The target is integration host factor subunit beta.

Target sequence: MTKADIVDIISKGTGLTKLETAAVIDGFLATVSYALQNGKRVEIRGFGTFCLRERKEKHVPNPRTGKMMIIPHRIVPDFKPSPQLKNTVMEGMKKSGKFVSRTEESQTDIFSELDRLE

Starting binder sequence: DERSDLTRFVRRLAGLAKALLRALATGSSGDIVLDLEKTDLSPEQLKEFIEIAEENIEKAKSQQEKARALIAAMAQ

The two are predicted to dock like this:
Amino acid sequence: MTKADIVDIISKGTGLTKLETAAVIDGFLATVSYALQNGKRVEIRGFGTFCLRERKEKHVPNPRTGKMMIIPHRIVPDFKPSPQLKNTVMEGMKKSGKFVSRTEESQTDIFSELDRLE
Amino acid sequence: DERSDLTRFVRRLAGLAKALLRALATGSSGDIVLDLEKTDLSPEQLKEFIEIAEENIEKAKSQQEKARALIAAMAQ
């Protein structure tokens, strides 16, 4: 799913034109990007935090050639999902049948362990 | 109603962008914390935001240019 697909869905669902819808979406994305460029964190309550992460320089062997290579020091954008977003996603996956709870697997593991000891 | 929910979402997203622009324009030193449910715009405010955004973003070449144009326009 692309930005254009999202614009199309929202445009059709609201009656706004694609141009109007894109203006809102692009405006939001541009302001988040600008905030990060200025070293600001942007927390959206109930969703997550847009932030920066510093990656240290590393000297590692190239797995193909064995020669040492340098991964440079850099700053990268990052997104940290809120607990609410994480929970909403998991609930949706469970409801759709695409995920089975770890609790069921843990109970199975316990029985398997007990069987081995006997 | 799905249409009503999507229309409300769009107003709130524009309101979020506007609140973020205001925080950036004031030079806040802290983290920017926004609440989507508290950034709702009226239909009239949404129309105004869209008009400003369309005028200023369409000609911009980068996300930085778009944000700068919006900050300048919204400071009016």

Every structure here is computed, and every statement about binding is a prediction drawn from a modeled interface, not a measurement.

Problem: What does L16I, a swap between isomers in the binder's first helix, do to the starting design?

Solution: Predicted binding is about the same, so the starting design remains the incumbent, the best so far. Like leucine, Ile16 rests against target Phe28 and Ile44. Moving the branch point keeps a hydrophobic side chain beside hydrophobic partners, which appears to be enough.

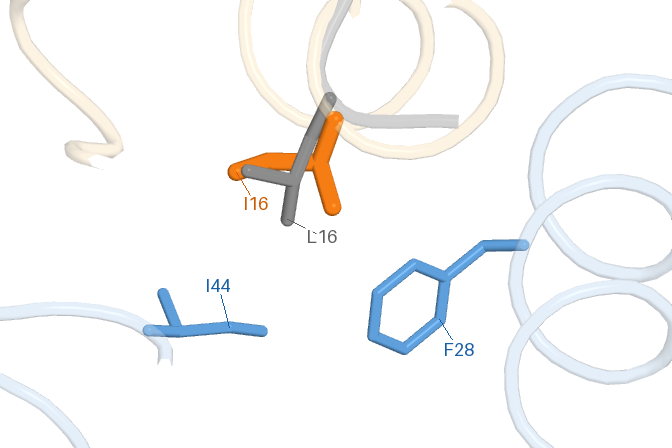
L16I beside target Phe28 and Ile44, with the old side chain in gray, the new one in orange and target residues in blue. In every panel, a dashed line is a polar contact in that particular model; the discussion ignores those that don't recur across predictions.

Problem: E54Q removes a negative charge from the binder's second helix. How does the design fare?

Solution: It is about as likely to bind, by the model, and the incumbent stays. Glu54 lies against target Leu19, whereas Gln54 only grazes target Leu19, Glu20 and Ala23. Any relief from removing a charge near the acidic Glu20 may be offset by looser packing.

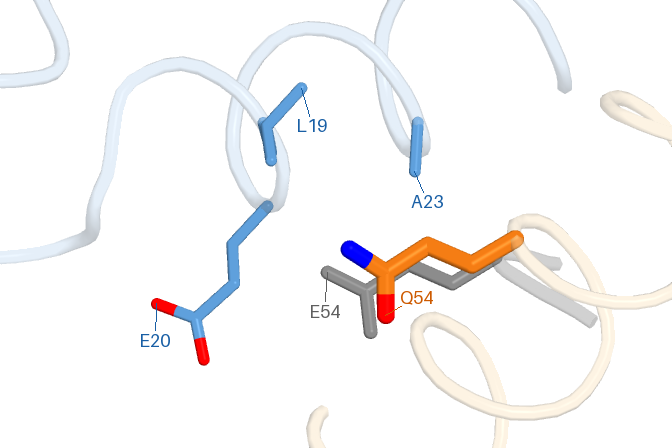
E54Q with target Leu19, Glu20 and Ala23.

Problem: What follows from D35N, which turns an acid into an amide in the loop after the binder's strand?

Solution: The prediction hardly moves, and Asp35 is retained. The aspartate sits against target Arg45, while asparagine finds no lasting partner. That contact seems to contribute little, even though it brings opposite charges together.

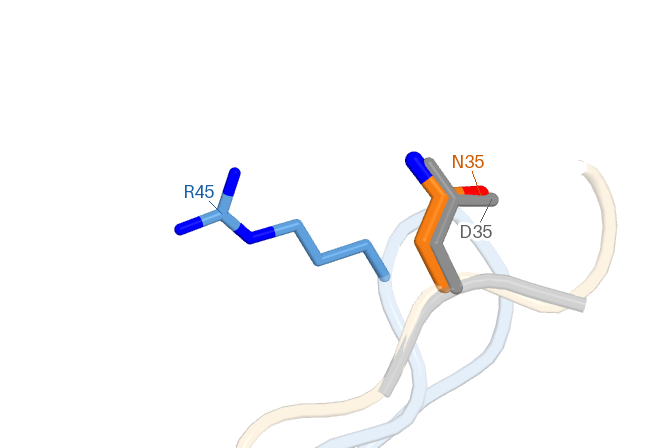
D35N with target Arg45.

Problem: How does L16M, with its flexible, unbranched side chain in the first helix, compare with the incumbent?

Solution: The variant is predicted to bind about as tightly and is not adopted. Met16 meets target Phe28 and Ile44, just as leucine does. Since leucine, isoleucine and methionine all serve, hydrophobic bulk probably matters more here than exact shape.

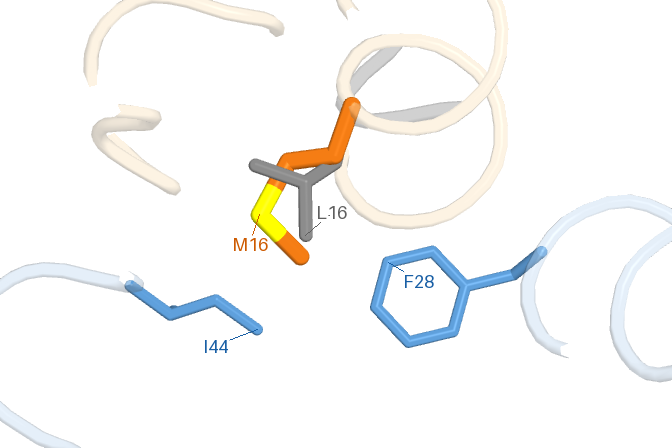
L16M with target Phe28 and Ile44.

Problem: L34N puts a small polar residue in the binder's strand. What is the effect?

Solution: The design is predicted to bind far more weakly, and Leu34 stays. In the incumbent, its backbone hydrogen-bonds to the backbones of target Glu43 and Arg45. With asparagine, the model cannot place the binder reliably. Asparagine has the same backbone groups, so the leucine side chain may be what holds the strand in position to pair.

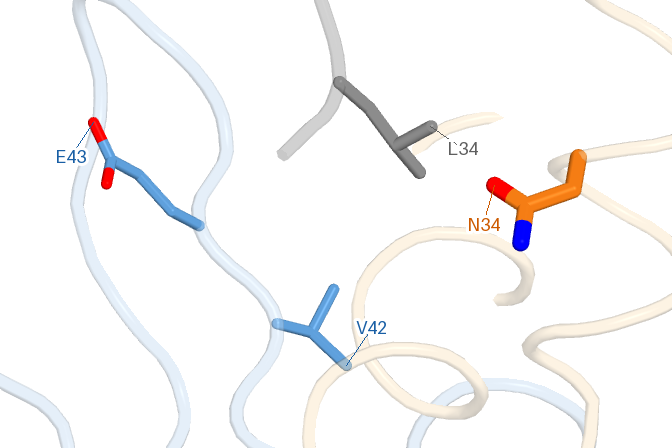
L34N laid onto the incumbent's pose, with target Val42 and Glu43.

Problem: What happens when L24Q brings an amide to the late part of the binder's first helix?

Solution: Modeled binding is essentially unchanged, leaving the incumbent in place. Gln24 keeps leucine's contacts with target Tyr34 and Ala35 and adds hydrogen bonds to the backbones of target Thr31 and Ala35. Meanwhile, binder Leu20 loses touch with target Val32. The new bonds may only repay that loss and the cost of taking an amide out of water.

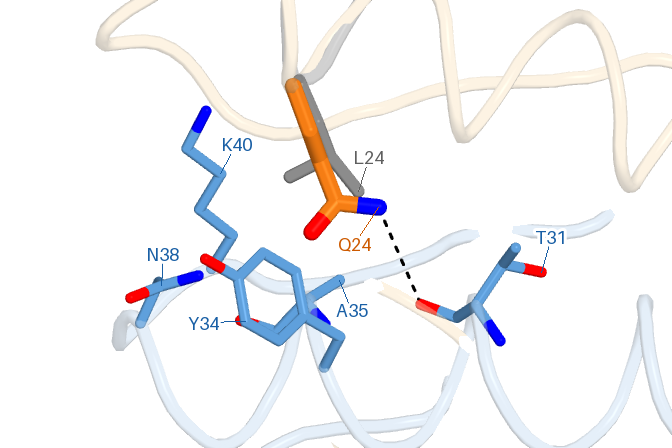
L24Q with target Thr31, Tyr34, Ala35, Asn38 and Lys40.

Problem: How does the binder's strand respond to a large aromatic residue, L34W?

Solution: By the model, this variant is far less likely to bind, and it is dropped. Where Leu34 pairs its backbone with target Glu43 and Arg45, tryptophan yields no trustworthy arrangement of the complex. Together with L34N, this suggests that the position needs both hydrophobic character and a size near leucine's.

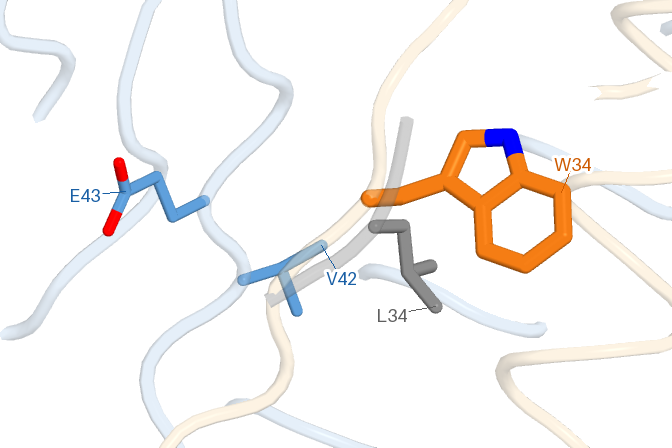
L34W with target Val42 and Glu43.

Problem: L46E introduces an acid into the binder's second helix. What does the model make of it?

Solution: Much weaker binding is predicted, so Leu46 is kept. The leucine only brushes target Val24, yet the glutamate variant has no dependable docked position. So faint a contact does not explain the loss. Leu46 may support the binder's own hydrophobic core, where a charge would be costly.

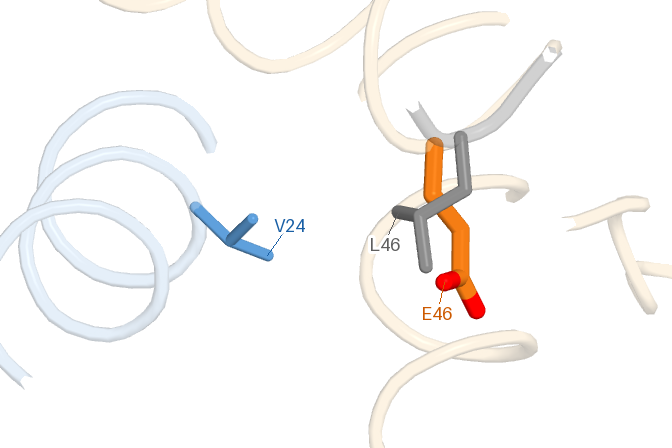
L46E with target Val24.

Problem: What comes of D31T, which replaces an acid with threonine at the start of the binder's strand?

Solution: The design is predicted to bind more tightly and becomes the incumbent. Asp31 forms a salt bridge with target Arg41. Binder Thr31 gives that up but still leans on the arginine, and binder Gly30 gains a backbone-to-backbone hydrogen bond with it. Threonine is branched at its beta carbon and favors strands, so better strand pairing plausibly outweighs the lost charge pair.

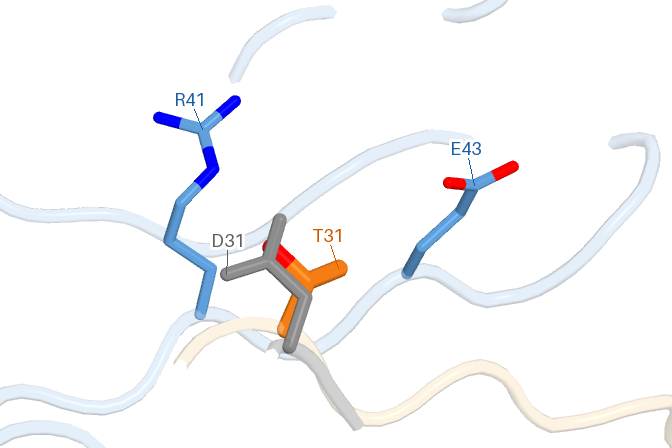
D31T with target Arg41 and Glu43.

Problem: With D31T carried forward, what does R3M do near the binder's amino terminus?

Solution: It makes binding less likely, by the model, and Arg3 stays. Arginine scarcely reaches target Gly13, while methionine settles against it. Binder Phe9 also gains contact with target Ile10, and binder Gln64 hydrogen-bonds to target Gln37. These gains do not account for the decline, a reminder that added contacts need not mean a better design.

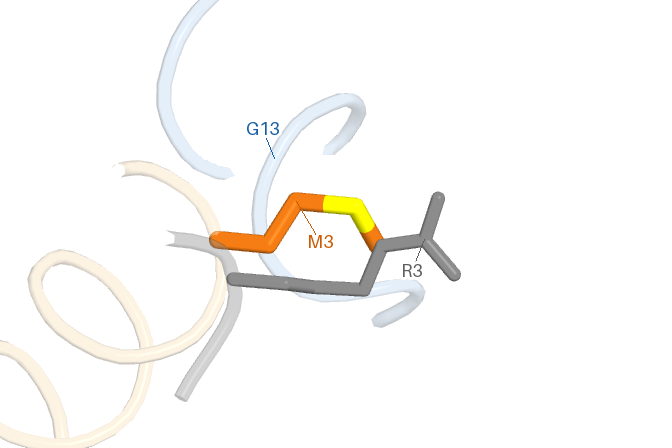
R3M with target Gly13.

Problem: L24A trims a side chain in the first helix to a methyl group. How does that compare?

Solution: The variant is predicted to bind more weakly and is set aside. Ala24 still touches target Tyr34 and Ala35, and binder Arg3 gains packing and a hydrogen bond to the backbone at target Thr14. Because glutamine is tolerated at position 24 and alanine is not, the likely requirement is enough bulk to fill the space.

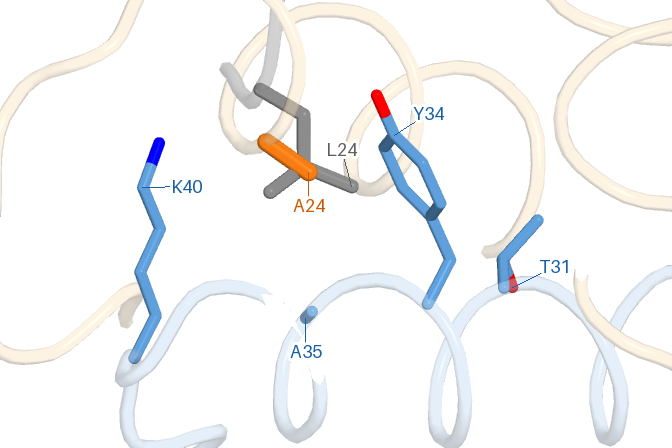
L24A with target Thr31, Tyr34, Ala35 and Lys40.

Problem: What is the result of A17T, a modest enlargement in the middle of the binder's first helix?

Solution: Tighter binding is predicted, and A17T joins D31T in the incumbent. Thr17 lies against target Phe28, as alanine does. Elsewhere, binder Thr31 gains a hydrogen bond to target Arg41, and binder Glu54 comes against target Glu20. The larger side chain may fit more snugly by the aromatic ring and subtly reseat the binder.

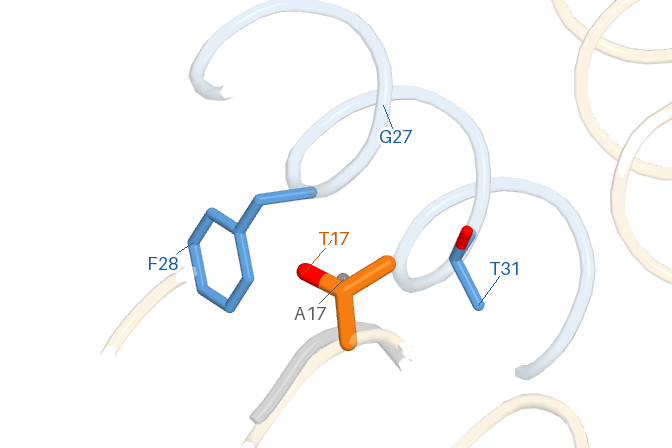
A17T with target Gly27, Phe28 and Thr31.

Problem: T7S removes a methyl group early in the first helix. What changes?

Solution: Very little changes in predicted binding, and the incumbent stands. Threonine and serine both just skim target Thr14, so the methyl group appears to do little at this edge of the interface.

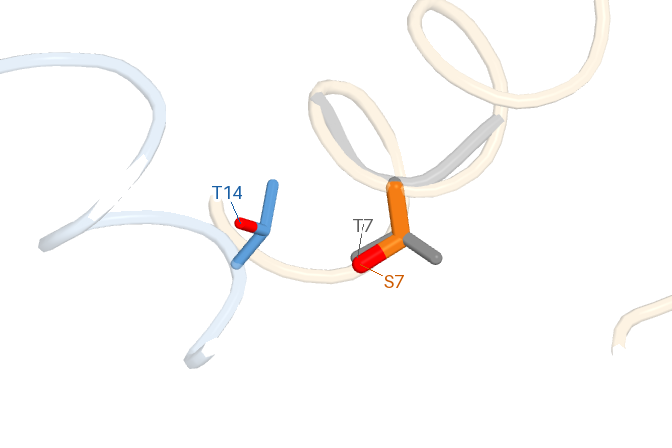
T7S with target Thr14.

Problem: How does the design fare with L21K, which adds a positive charge to the first helix?

Solution: The model makes it less likely to bind, so Leu21 remains. Lysine still contacts target Thr31, and binder Leu24 picks up target Tyr34. In the second helix, however, binder Glu54 loses its packing and hydrogen bond with target Glu20, and binder Ile57 parts from target Ala23. Accommodating a partly buried charge may shift the binder enough to loosen these distant contacts.

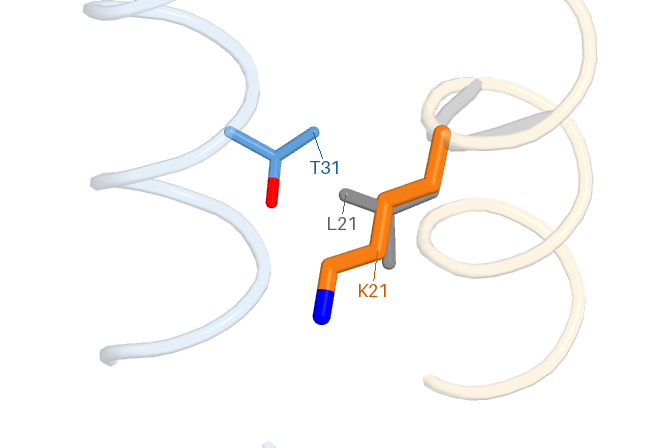
L21K with target Thr31.

Problem: What does L20M, a longer hydrophobic side chain in the first helix, do?

Solution: Predicted binding holds level, and the substitution is not kept. Met20 retains leucine's contacts with target Thr31, Val32 and Val42 and also reaches Phe28. Binder Thr31 loses its hydrogen bond to target Arg41. This largely nonpolar patch seems to accept either side chain.

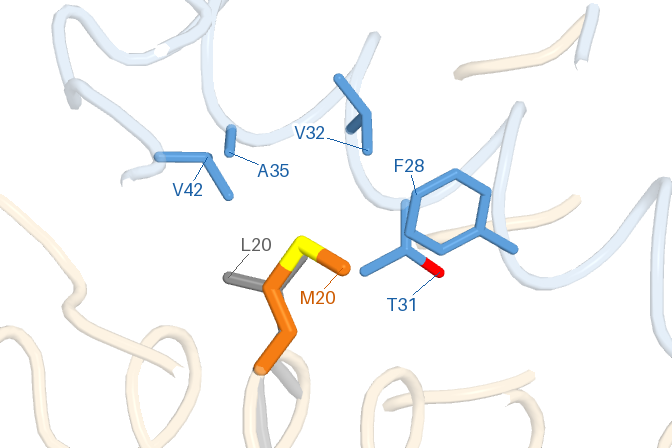
L20M with target Phe28, Thr31, Val32, Ala35 and Val42.

Problem: K66F exchanges a charged chain for an aromatic ring in the binder's third helix. What is the outcome?

Solution: The design is more likely to bind, by the model, and becomes the incumbent, with D31T and A17T retained. Lys66 touches only target Ala30, while Phe66 spreads across Asp26, Gly27 and Ala30. Glycine and alanine leave a shallow surface on the target helix that probably suits a flat ring. The gain comes even though binder Ile57 loses contact with target Ala23.

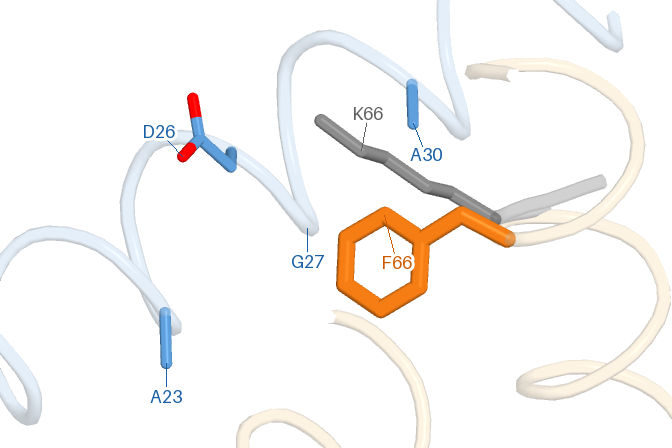
K66F with target Ala23, Asp26, Gly27 and Ala30.

Problem: How does L20M behave now that binder Phe66 is present?

Solution: Again it is predicted to bind about as tightly as the incumbent, and Leu20 stays. Methionine adds target Phe28 to the existing contacts with target Thr31, Val32 and Val42, and binder Leu24 gains target Tyr34. Nothing is lost in this trial, which suggests that the extra reach is itself worth little.

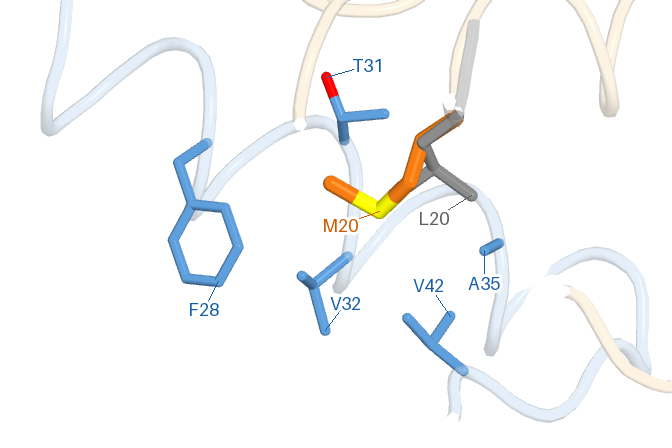
L20M in the design carrying K66F, with target Phe28, Thr31, Val32, Ala35 and Val42.

Problem: What happens when A67H places an imidazole ring in the third helix?

Solution: The variant is predicted to bind more weakly and is discarded. Ala67 sits against target Tyr34. His67 keeps that contact, reaches target Ala30 and Thr31, and hydrogen-bonds to the backbone of Ala30. However, binder Gln64 and Arg68 both lose target Tyr34 as binder Leu24 gains it, and binder Ile57 trades target Asp26 for Ala23. The larger residue may wedge the third helix away from the tyrosine.

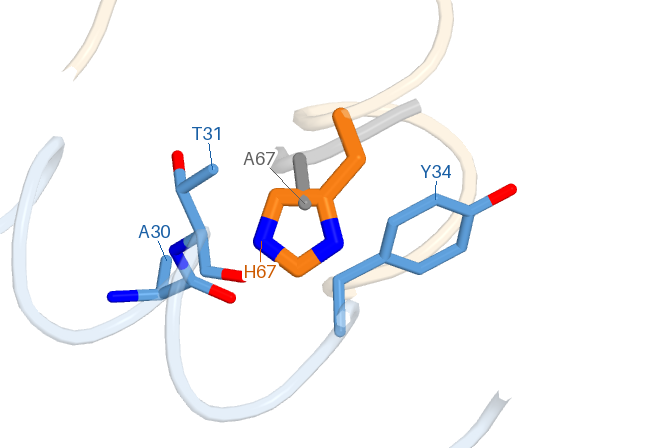
A67H with target Ala30, Thr31 and Tyr34.

Problem: Q63P puts a proline near the start of the binder's third helix. What is its effect?

Solution: The model sees no real difference in binding, and Gln63 is kept. Both residues rest on target Ala30. Proline often disrupts the middle of a helix, but in the first turn its missing backbone hydrogen matters little, which may explain the tolerance.

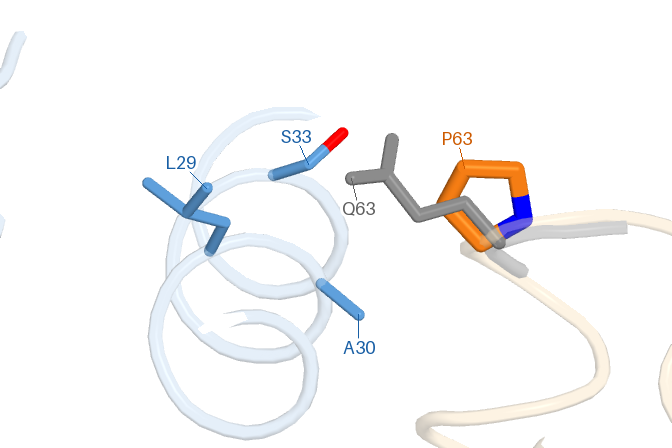
Q63P with target Leu29, Ala30 and Ser33.

The best design overall is A17T+D31T+K66F. It is predicted to bind far more tightly than the starting design, and its interface is modeled with confidence.

Final binder sequence: DERSDLTRFVRRLAGLTKALLRALATGSSGTIVLDLEKTDLSPEQLKEFIEIAEENIEKAKSQQEFARALIAAMAQ

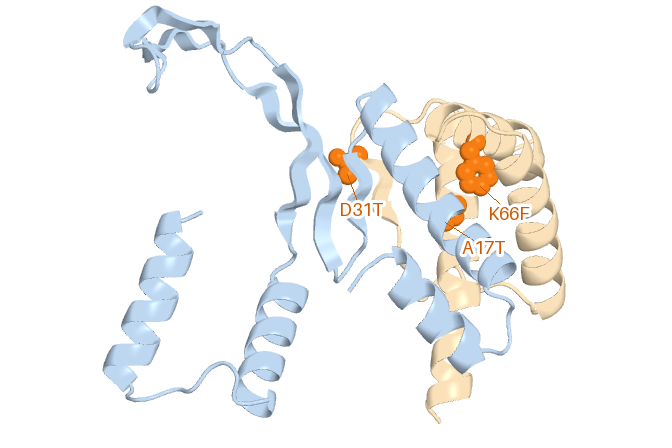
The whole final complex, with the target in pale blue, the binder in pale orange and the side chains of A17T+D31T+K66F as orange spheres.

For this target, the predictions favor a binder that pairs a strand with target Arg41 through Arg45 and covers the neighboring helix. Binder Gly30, Ile32 and Leu34 supply the backbone pairing. At binder position 31, strand-forming threonine is preferred to aspartate despite the lost salt bridge. At position 34, leucine is strongly preferred to small, polar asparagine or bulky tryptophan.

Along the binder's first helix, the predictions favor uncharged, mostly hydrophobic side chains against target Phe28, Thr31, Val32, Ala35, Val42 and Ile44. Binder position 16 accepts leucine, isoleucine or methionine, and position 20 accepts leucine or methionine. Position 17 does better with threonine than alanine, position 21 with leucine than lysine, and position 24 with the bulk of leucine or glutamine than with alanine.

In the third helix, the favored pattern is an aromatic ring at binder position 66, lying over target Asp26, Gly27 and Ala30, next to a small residue at position 67 that lets the helix stay close to target Tyr34. The predictions also argue against replacing binder Leu46 with an acid or Arg3 with methionine, however peripheral their contacts look, and against treating an extra contact or hydrogen bond as a gain without checking what moves elsewhere.